Antibody substitutions against competence protein TfoX

The target is competence protein TfoX from Bacilli, possibly a single domain of it: MKISDMKNLGAINEEKLNSVGIKSAEELQSIGTEKAYLLVKDLVDDEACLHFLYALEGAIQDIPKKDLTDQQRTELRKLYQRAK

The starting antibody Fv, numbered sequentially along each chain: VH: EVQLQQSGPELVQPGASVKISCKTSGYTYTSPYIHWVKQSHGKSLEWIGGIILTTGRTSYKQSFKDKATLTVDKSSSTAYMELNSLTSEDSAVYYCATGGFLYWGQGTLVTVSA VL: DILLTQSPAILSVSPGERVSFSCRASQSVDTNLHWFQQRINGSPRLLIEYASRSVSGIPSRFSGSGSGTDFTLTINSVESEDIADYYCQQSRNFPYTFGSGTKLEIK

Predicted starting complex, target first:
């Protein structure tokens, strides 16, 4: 399945993920949100933002990013701050 | 830190079933995808399939689709693999792994006695 | 399924030597090729991901190269703790597949 067919992720996000070797929804699922975020941040887009983390996690869970829980968003913010 | 703890070794008779557990810990913010991998004695690793811990969605290698059943218990953060209709060819070490194979369980030896 | 062929089956070297492991894929896997170490009685350990990317906590003596069908894992100065089996694995196509393995022995 193409990454751009997932929730929350469009063609721009797909291009960034593809450029680091993540070329399918299944591979994104396999490596998980943290690794995908760090690969993109470290290799392609040093300005990768918190909303990208939300988009990735929502996509893997197959929910809109707005439907992430407050606890999930809090934990993703901690990851975001640690990665700066 | 992320850890995967598997259930202990199993000695079983042909035709029986076995259920292996993989308890995850150290995840606080993401839903891990749990891979299952077979390693027969003296042979390489073979991917069986995987399951998303929070949703229970599965994927299987086609050759294992009738052999293995993957399930989860969200409340205990535990993934399970059941192997049915065991034969001597199912004797192997079975691993769970996550984070795109970054983290591995310790392995579960299944021995199917003749 | 994508077949990964590792050669040679056994490498025997002295401490301090440079050693290279070969993995050849039956069709292109782009850079979606990863390397693992497995010590006796141990679980696999990820060494290199996406052909050449370092993994946190792995000694810098391990490096990887290649793309498409031909890949190499290199240990630039072998240590006694490197005695293990080494596997390549591809994630480009389902099902994921592993190579046949190369055993490293230290003289």
């Amino acid at each position: 399945m193409k990454i751009s067919d997932m929730k929350n992720l469009g063609a721009i996000n797909e291009e960034k993920l593809n450029s680091v070797g993540i070329k399918s929804a299944e591979e994104l699922q396999s490596i998980g949100t943290e690794k995908a975020y760090l690969l993109v941040k470290d290799l392609v887009d040093d300005e990768a933002c918190l909303h990208f983390l939300y988009a990735l996690e929502g996509a893997i869970q197959d929910i809109p990013k707005k439907d992430l829980t407050d606890q999930q968003r809090t934990e993703l913010r901690k990851l975001y701050q640690r990665a700066k | 830190e992320v850890q995967l703890q598997q259930s202990g070794p199993e000695l079983v008779q042909p035709g029986a079933s076995v259920k292996i557990s993989c308890k995850t810990s150290g995840y606080t913010y993401t839903s891990p995808y749990i891979h299952w991998v077979k390693q027969s004695h003296g042979k390489s690793l073979e991917w069986i399939g995987g399951i998303i811990l929070t949703t229970g969605r599965t994927s299987y290698k086609q050759s294992f689709k009738d052999k293995a059943t993957l399930t989860v218990d969200k409340s205990s953060s535990t993934a399970y693999m059941e192997l049915n209709s065991l034969t001597s060819e199912d004797s192997a070490v079975y691993y769970c792994a996550t984070g795109g194979f970054l983290y591995w369980g310790q392995g579960t030896l299944v021995t199917v006695s003749a | 399924d994508i077949l990964l062929t590792q050669s040679p089956a056994i490498l025997s070297v002295s401490p301090g030597e440079r050693v290279s492991f070969s993995c050849r894929a039956s069709q292109s896997v782009d850079t979606n090729l990863h390397w693992f170490q497995q010590r006796i009685n141990g679980s696999p350990r990820l060494l290199i991901e996406y052909a050449s990317r370092s993994v946190s906590g792995i000694p810098s003596r391990f490096s990887g190269s290649g793309s498409g069908t031909d890949f190499t894992l290199t240990i630039n100065s072998v240590e006694s703790e490197d005695i293990a089996d080494y596997y390549c694995q591809q994630s480009r196509n389902f099902p994921y597949t592993f190579g046949s393995g190369t055993k490293l022995e230290i003289k």

All structures and binding effects described here are predicted by computation rather than measured at the bench.

The first mutant combines heavy-chain Y29M with light-chain R53F. Y29 hydrogen-bonds to target E34 and rests against target E75, while R53 hydrogen-bonds to the backbone of target V20 and touches target V20 and L43. Predicted affinity decreases sharply, so the starting design remains the parent. No reliable bound structure emerges. Neither new side chain can reproduce the old hydrogen bonds, a plausible cause, though either substitution could be responsible.

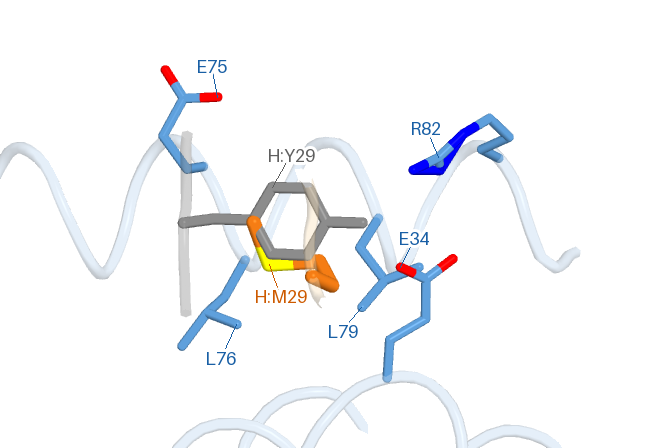
Heavy-chain Y29M overlaid on the parent's pose near target E34, E75 and L79, with the old side chain gray, the new one orange and target residues blue. These views use one predicted model apiece and draw its polar contacts as dashes; only those that persist from model to model count as bonds in the text.

Heavy-chain T30I comes next, with light-chain Y50F. T30 lies against target T33 and E57, and Y50 contacts target G21 and E27, hydrogen-bonding to the latter. The modelled interaction gets weaker, and the pair is dropped. Its contacts are uncertain. Each substitution removes a hydroxyl beside a target glutamate, but their effects cannot be separated.

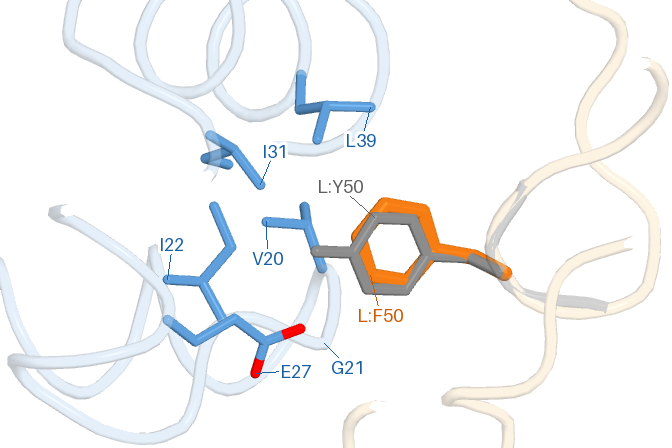
Light-chain Y50F overlaid on the parent's pose, with target G21, E27, I31 and L39.

Heavy-chain T30E alone changes the same threonine beside target T33 and E57. This mutant underperforms the parent by a wide margin in silico. The glutamate cannot be placed with confidence, but a longer, negatively charged side chain would probably be repelled by target E57.

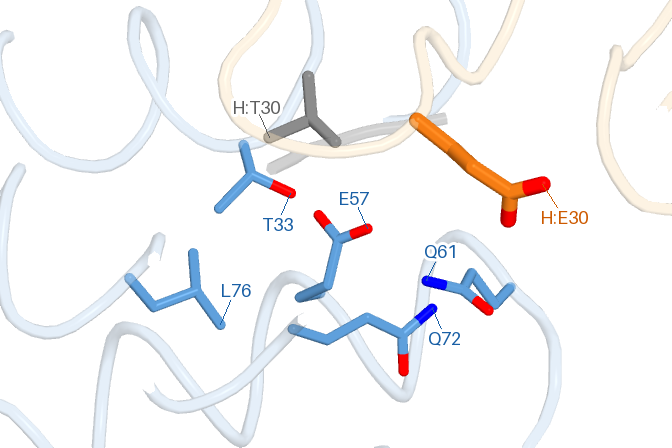
Heavy-chain T30E with target T33, E57 and Q61.

Heavy-chain R57T and G100F alter an arginine that forms a salt bridge with target D62 and a CDR-H3 glycine that hydrogen-bonds, backbone to backbone, with target S30. Predicted affinity decreases greatly, and the binding geometry is left unresolved. Threonine cannot keep the salt bridge, and a phenyl ring may not fit where the backbones approach so closely. Either could account for the loss.

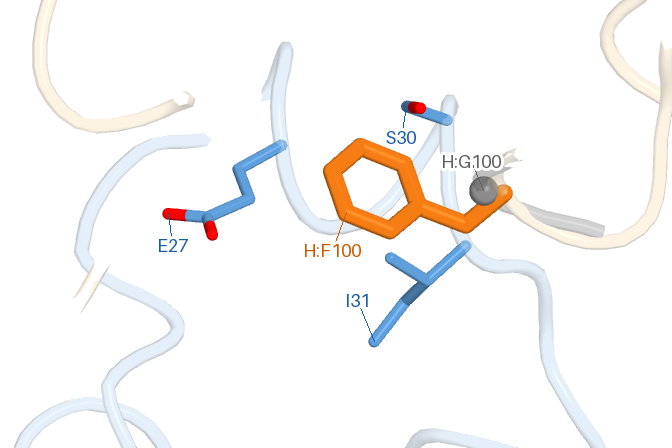
Heavy-chain G100F superimposed on the parent's pose, with target E27, S30 and I31.

Light-chain D30N is paired with light-chain F94L. D30 forms a salt bridge with target K23, and F94 leans on target E26. The modelled interaction gets much weaker, leaving the starting design in place. With no dependable structure to inspect, the likely causes are the missing charge opposite the lysine, the missing ring against the glutamate, or both.

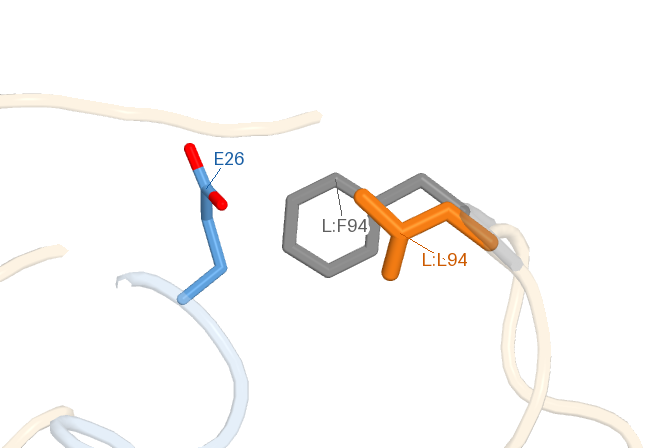
Light-chain F94L beside target E26.

Light-chain Y50W replaces the CDR-L2 tyrosine that touches target G21 and hydrogen-bonds to target E27. Predicted affinity increases, and this mutant becomes the parent. W50 gives up the bond to E27 but hydrogen-bonds to the backbone of G21 and lies against target G21, I31 and L39. The larger ring probably helps by covering this hydrophobic patch. Elsewhere, light-chain S91 settles against target E27 and light-chain Y96 gains a hydrogen bond to the backbone of target E26, while heavy-chain Y29 and S31 lose their bonds to target E34 and E57, respectively.

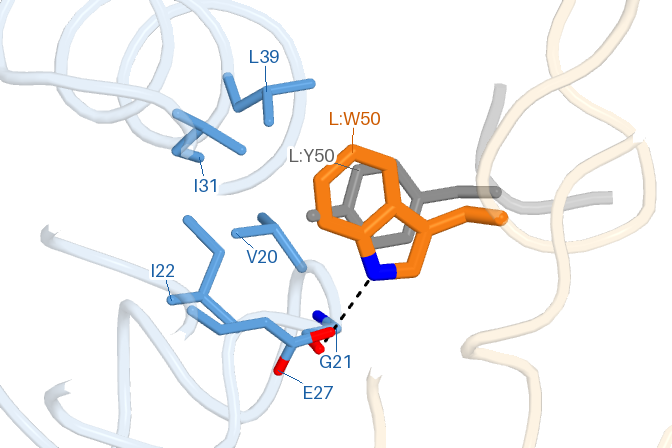
Light-chain Y50W among target G21, E27, I31 and L39.

Light-chain Y96L changes the CDR-L3 tyrosine that now bonds to the backbone of target E26. In silico, the mutant substantially underperforms its new parent, and no trustworthy complex is obtained. Leucine offers neither a hydrogen-bonding group nor a broad ring, so it may leave this part of the interface poorly filled.

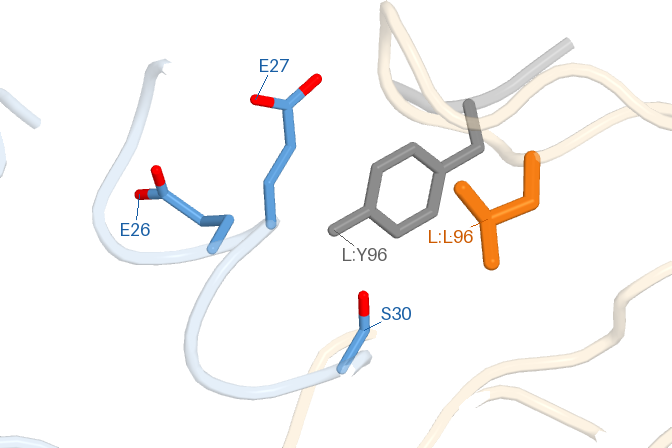
Light-chain Y96L with target E26, E27 and S30.

Light-chain Y96E puts glutamate in place of the same tyrosine at the target E26 backbone. The result is a large decrease in predicted affinity. Although the new contacts are unknown, the substitution removes the ring and brings a negative charge near target E26 and E27, which probably repel it.

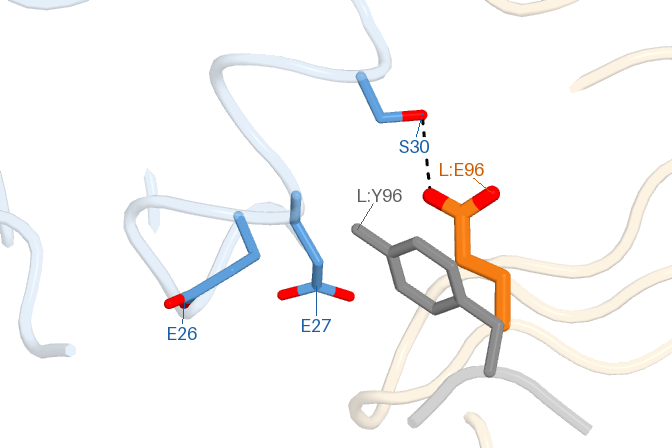
Light-chain Y96E beside target E26, E27 and S30.

Light-chain R53F returns, this time with light-chain S91K. R53 bonds to the backbone of target V20, and S91 sits against target E27 and hydrogen-bonds to it. The modelled interaction becomes far weaker, with no well-defined arrangement of the partners. Lysine might seem suited to a glutamate, but it may be too long for the serine's space. Losing the arginine's hydrogen bond could also explain the result.

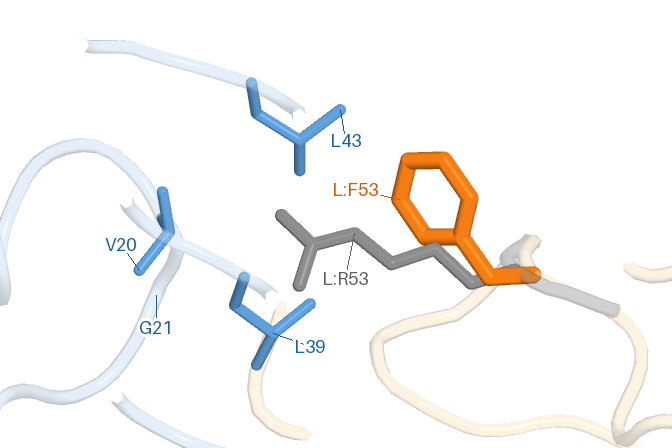
Light-chain R53F overlaid on the parent's pose, with target V20, L39 and L43.

Heavy-chain T55N is combined with light-chain Y96W. T55 touches target Q61, and Y96 bonds to the backbone of target E26. The mutant outperforms the parent in silico, and both substitutions are carried forward. N55 hydrogen-bonds to the backbone of target Q61, W96 lies across target E26 and E27, and heavy-chain S31 regains its backbone hydrogen bond to target E57. Taken with the leucine and glutamate results, this suggests that an aromatic surface matters more at light-chain position 96 than the tyrosine's hydrogen bond, although the gain cannot be assigned to either substitution alone.

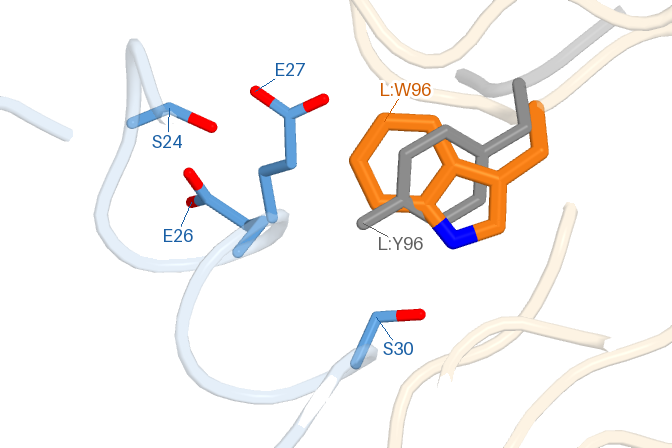
Light-chain Y96W with target S24, E26, E27 and S30.

Light-chain S91Y exchanges the serine that touches and hydrogen-bonds to target E27. Predicted affinity decreases steeply, and the mutant has no convincing bound structure. Tyrosine retains a hydroxyl but carries it much farther from the backbone, so the ring probably crowds the glutamate that serine reaches comfortably.

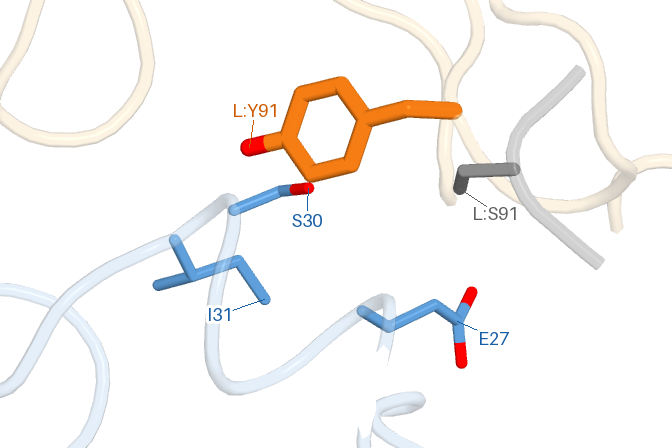
Light-chain S91Y near target E27, S30 and I31.

Heavy-chain G100R and light-chain S91T together change the glycine bonded to the backbone of target S30 and the serine bonded to target E27. This combination heavily underperforms in silico, and its contacts cannot be assigned. Arginine may be too bulky for the glycine's site, and even threonine's extra methyl group could disturb a close fit, though neither idea is tested separately.

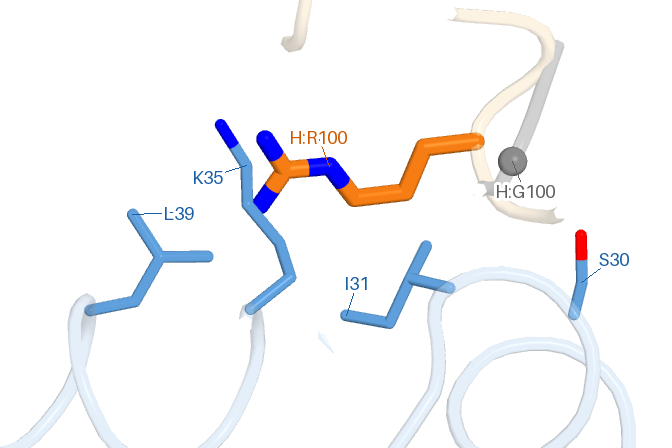
Heavy-chain G100R superimposed on the parent's pose, with target S30, I31 and K35.

Light-chain W96L replaces the tryptophan lying across target E26 and E27. The modelled interaction gets much weaker, so W96 stays. No reliable geometry is available, but leucine has now fallen short of both tyrosine and tryptophan here, supporting the inference that the site needs a large, flat ring.

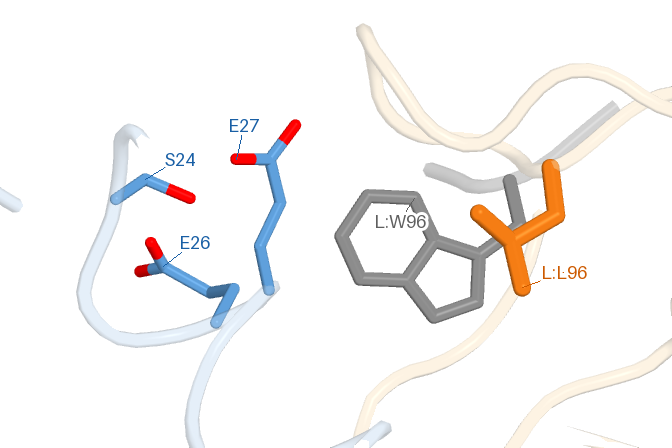
Light-chain W96L beside target S24, E26 and E27.

Light-chain E49N alters a framework glutamate that forms a salt bridge with target K35. Predicted affinity decreases markedly, and the placement of the antibody becomes uncertain. Asparagine is shorter and uncharged, which suggests that this charge pair matters even though it lies outside the CDRs.

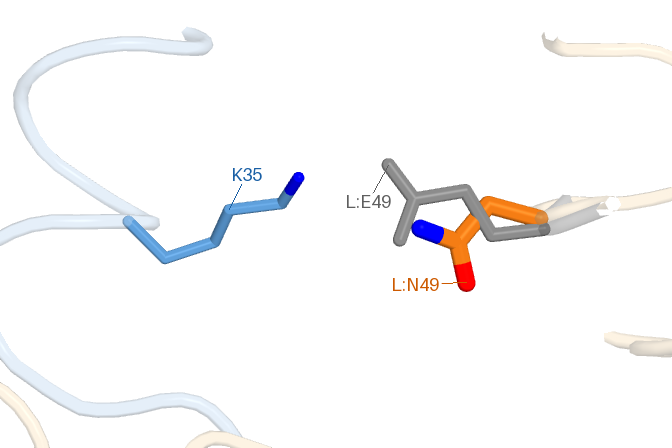
Light-chain E49N overlaid on the parent's pose, with target K35.

Heavy-chain G99L adds a side chain to a CDR-H3 residue that only grazes target S30 and I31. The modelled interaction gets stronger, and L99 joins the parent. The leucine still makes only glancing contact with the same residues. Heavy-chain Y29 gains contact with target K78, while heavy-chain S31 loses its hydrogen bonding to target E57. These contacts do not explain the improvement; an effect on the loop's shape is one possibility.

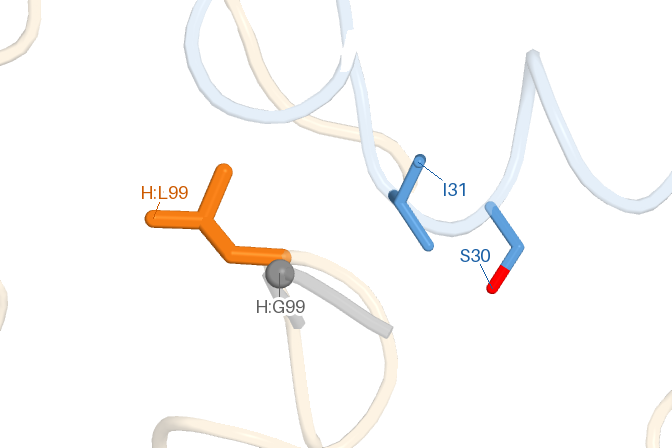
Heavy-chain G99L with target S30 and I31.

Light-chain V29I changes a CDR-L1 residue that has no persistent contact with the target. Predicted affinity is essentially unchanged, and the parent keeps its valine. Isoleucine does not engage the target either, so the extra carbon seems to be tolerated without adding anything.

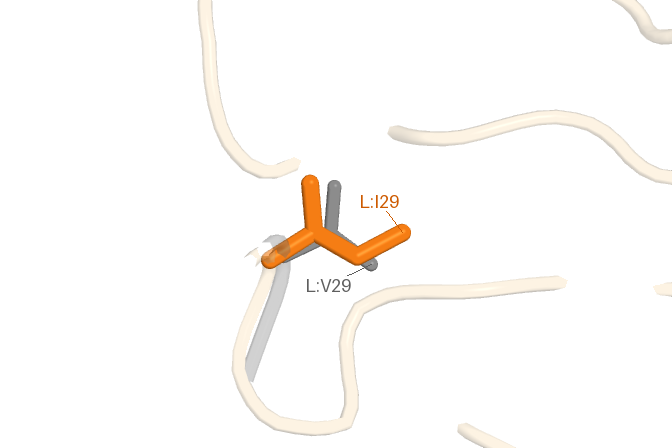
Light-chain V29I, with no target residue close enough to draw.

Heavy-chain G100D is tried with light-chain N32Q. G100 makes the backbone hydrogen bond to target S30, and N32 hydrogen-bonds to both target E27 and the backbone of target G21. The mutant underperforms badly in silico and yields no credible pose. Aspartate would add bulk and charge at a close approach, while the longer glutamine may misalign the amide that links G21 and E27. The blame could lie with either.

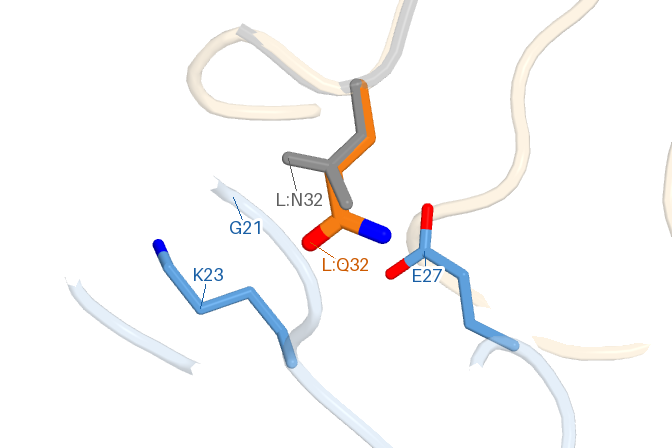
Light-chain N32Q superimposed on the parent's pose, with target G21, K23 and E27.

Heavy-chain I52L accompanies light-chain F94Y. I52 rests on target Q29, and F94 on target E26. Predicted affinity increases, and both substitutions are kept. L52 now contacts target I60 and Q61, while Y94 stays against E26. Heavy-chain T54 also comes to touch target Q61 and light-chain W50 reaches target E27, though heavy-chain T30 loses contact with target T33. Leucine may find a better hydrophobic partner in I60, and tyrosine preserves the aromatic contact, but their shares of the gain are unknown.

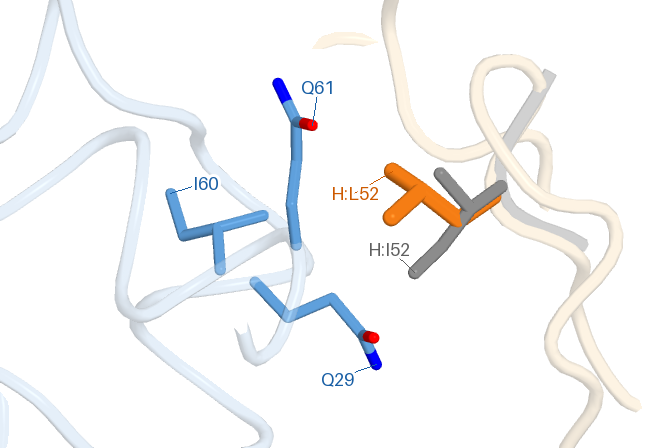
Heavy-chain I52L among target Q29, I60 and Q61.

The best design overall carries heavy-chain I52L, T55N and G99L with light-chain Y50W, F94Y and Y96W, and it far outperforms the starting design in silico.

Its sequence: VH: EVQLQQSGPELVQPGASVKISCKTSGYTYTSPYIHWVKQSHGKSLEWIGGILLTNGRTSYKQSFKDKATLTVDKSSSTAYMELNSLTSEDSAVYYCATLGFLYWGQGTLVTVSA VL: DILLTQSPAILSVSPGERVSFSCRASQSVDTNLHWFQQRINGSPRLLIEWASRSVSGIPSRFSGSGSGTDFTLTINSVESEDIADYYCQQSRNYPWTFGSGTKLEIK

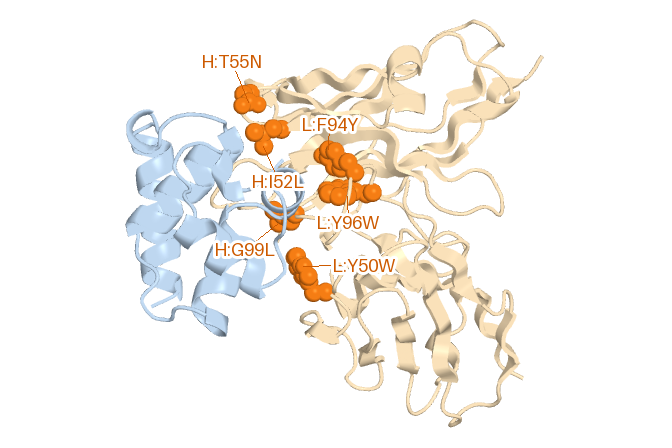
The whole final complex, with the target pale blue, the antibody pale orange and the side chains that differ from the start shown as orange spheres.

The predictions favor a binder that surrounds target E26 and E27 with aromatic rings and short polar side chains. Tryptophan at light-chain position 50 covers target G21, E27, I31 and L39 and helps on its own, while light-chain Y94 and W96 lay their rings against E26. Light-chain N32 and S91 supply hydrogen bonds to E27. Around this core, the favored design keeps acidic light-chain D30 and E49 opposite target K23 and K35, and light-chain R53 at the backbone of target V20.

On the heavy-chain side, G100 and H35 hydrogen-bond to target S30, Y33 covers target Q29 and S30, and leucine is preferred to glycine at position 99 for reasons that remain unclear. Heavy-chain L52, T54 and N55 offer a hydrophobic side chain and small polar ones to target I60 and Q61, and heavy-chain Y27 and Y29 meet the target helix bearing E75, K78, L79 and R82.

The predictions disfavor glutamate at heavy-chain position 30 or light-chain position 96, both near target glutamates, along with leucine at light-chain 96, a bulky ring at light-chain 91 and loss of the charge at light-chain 49. Replacing heavy-chain G100 or light-chain R53 also looks risky, although that evidence comes only from mutants carrying another substitution.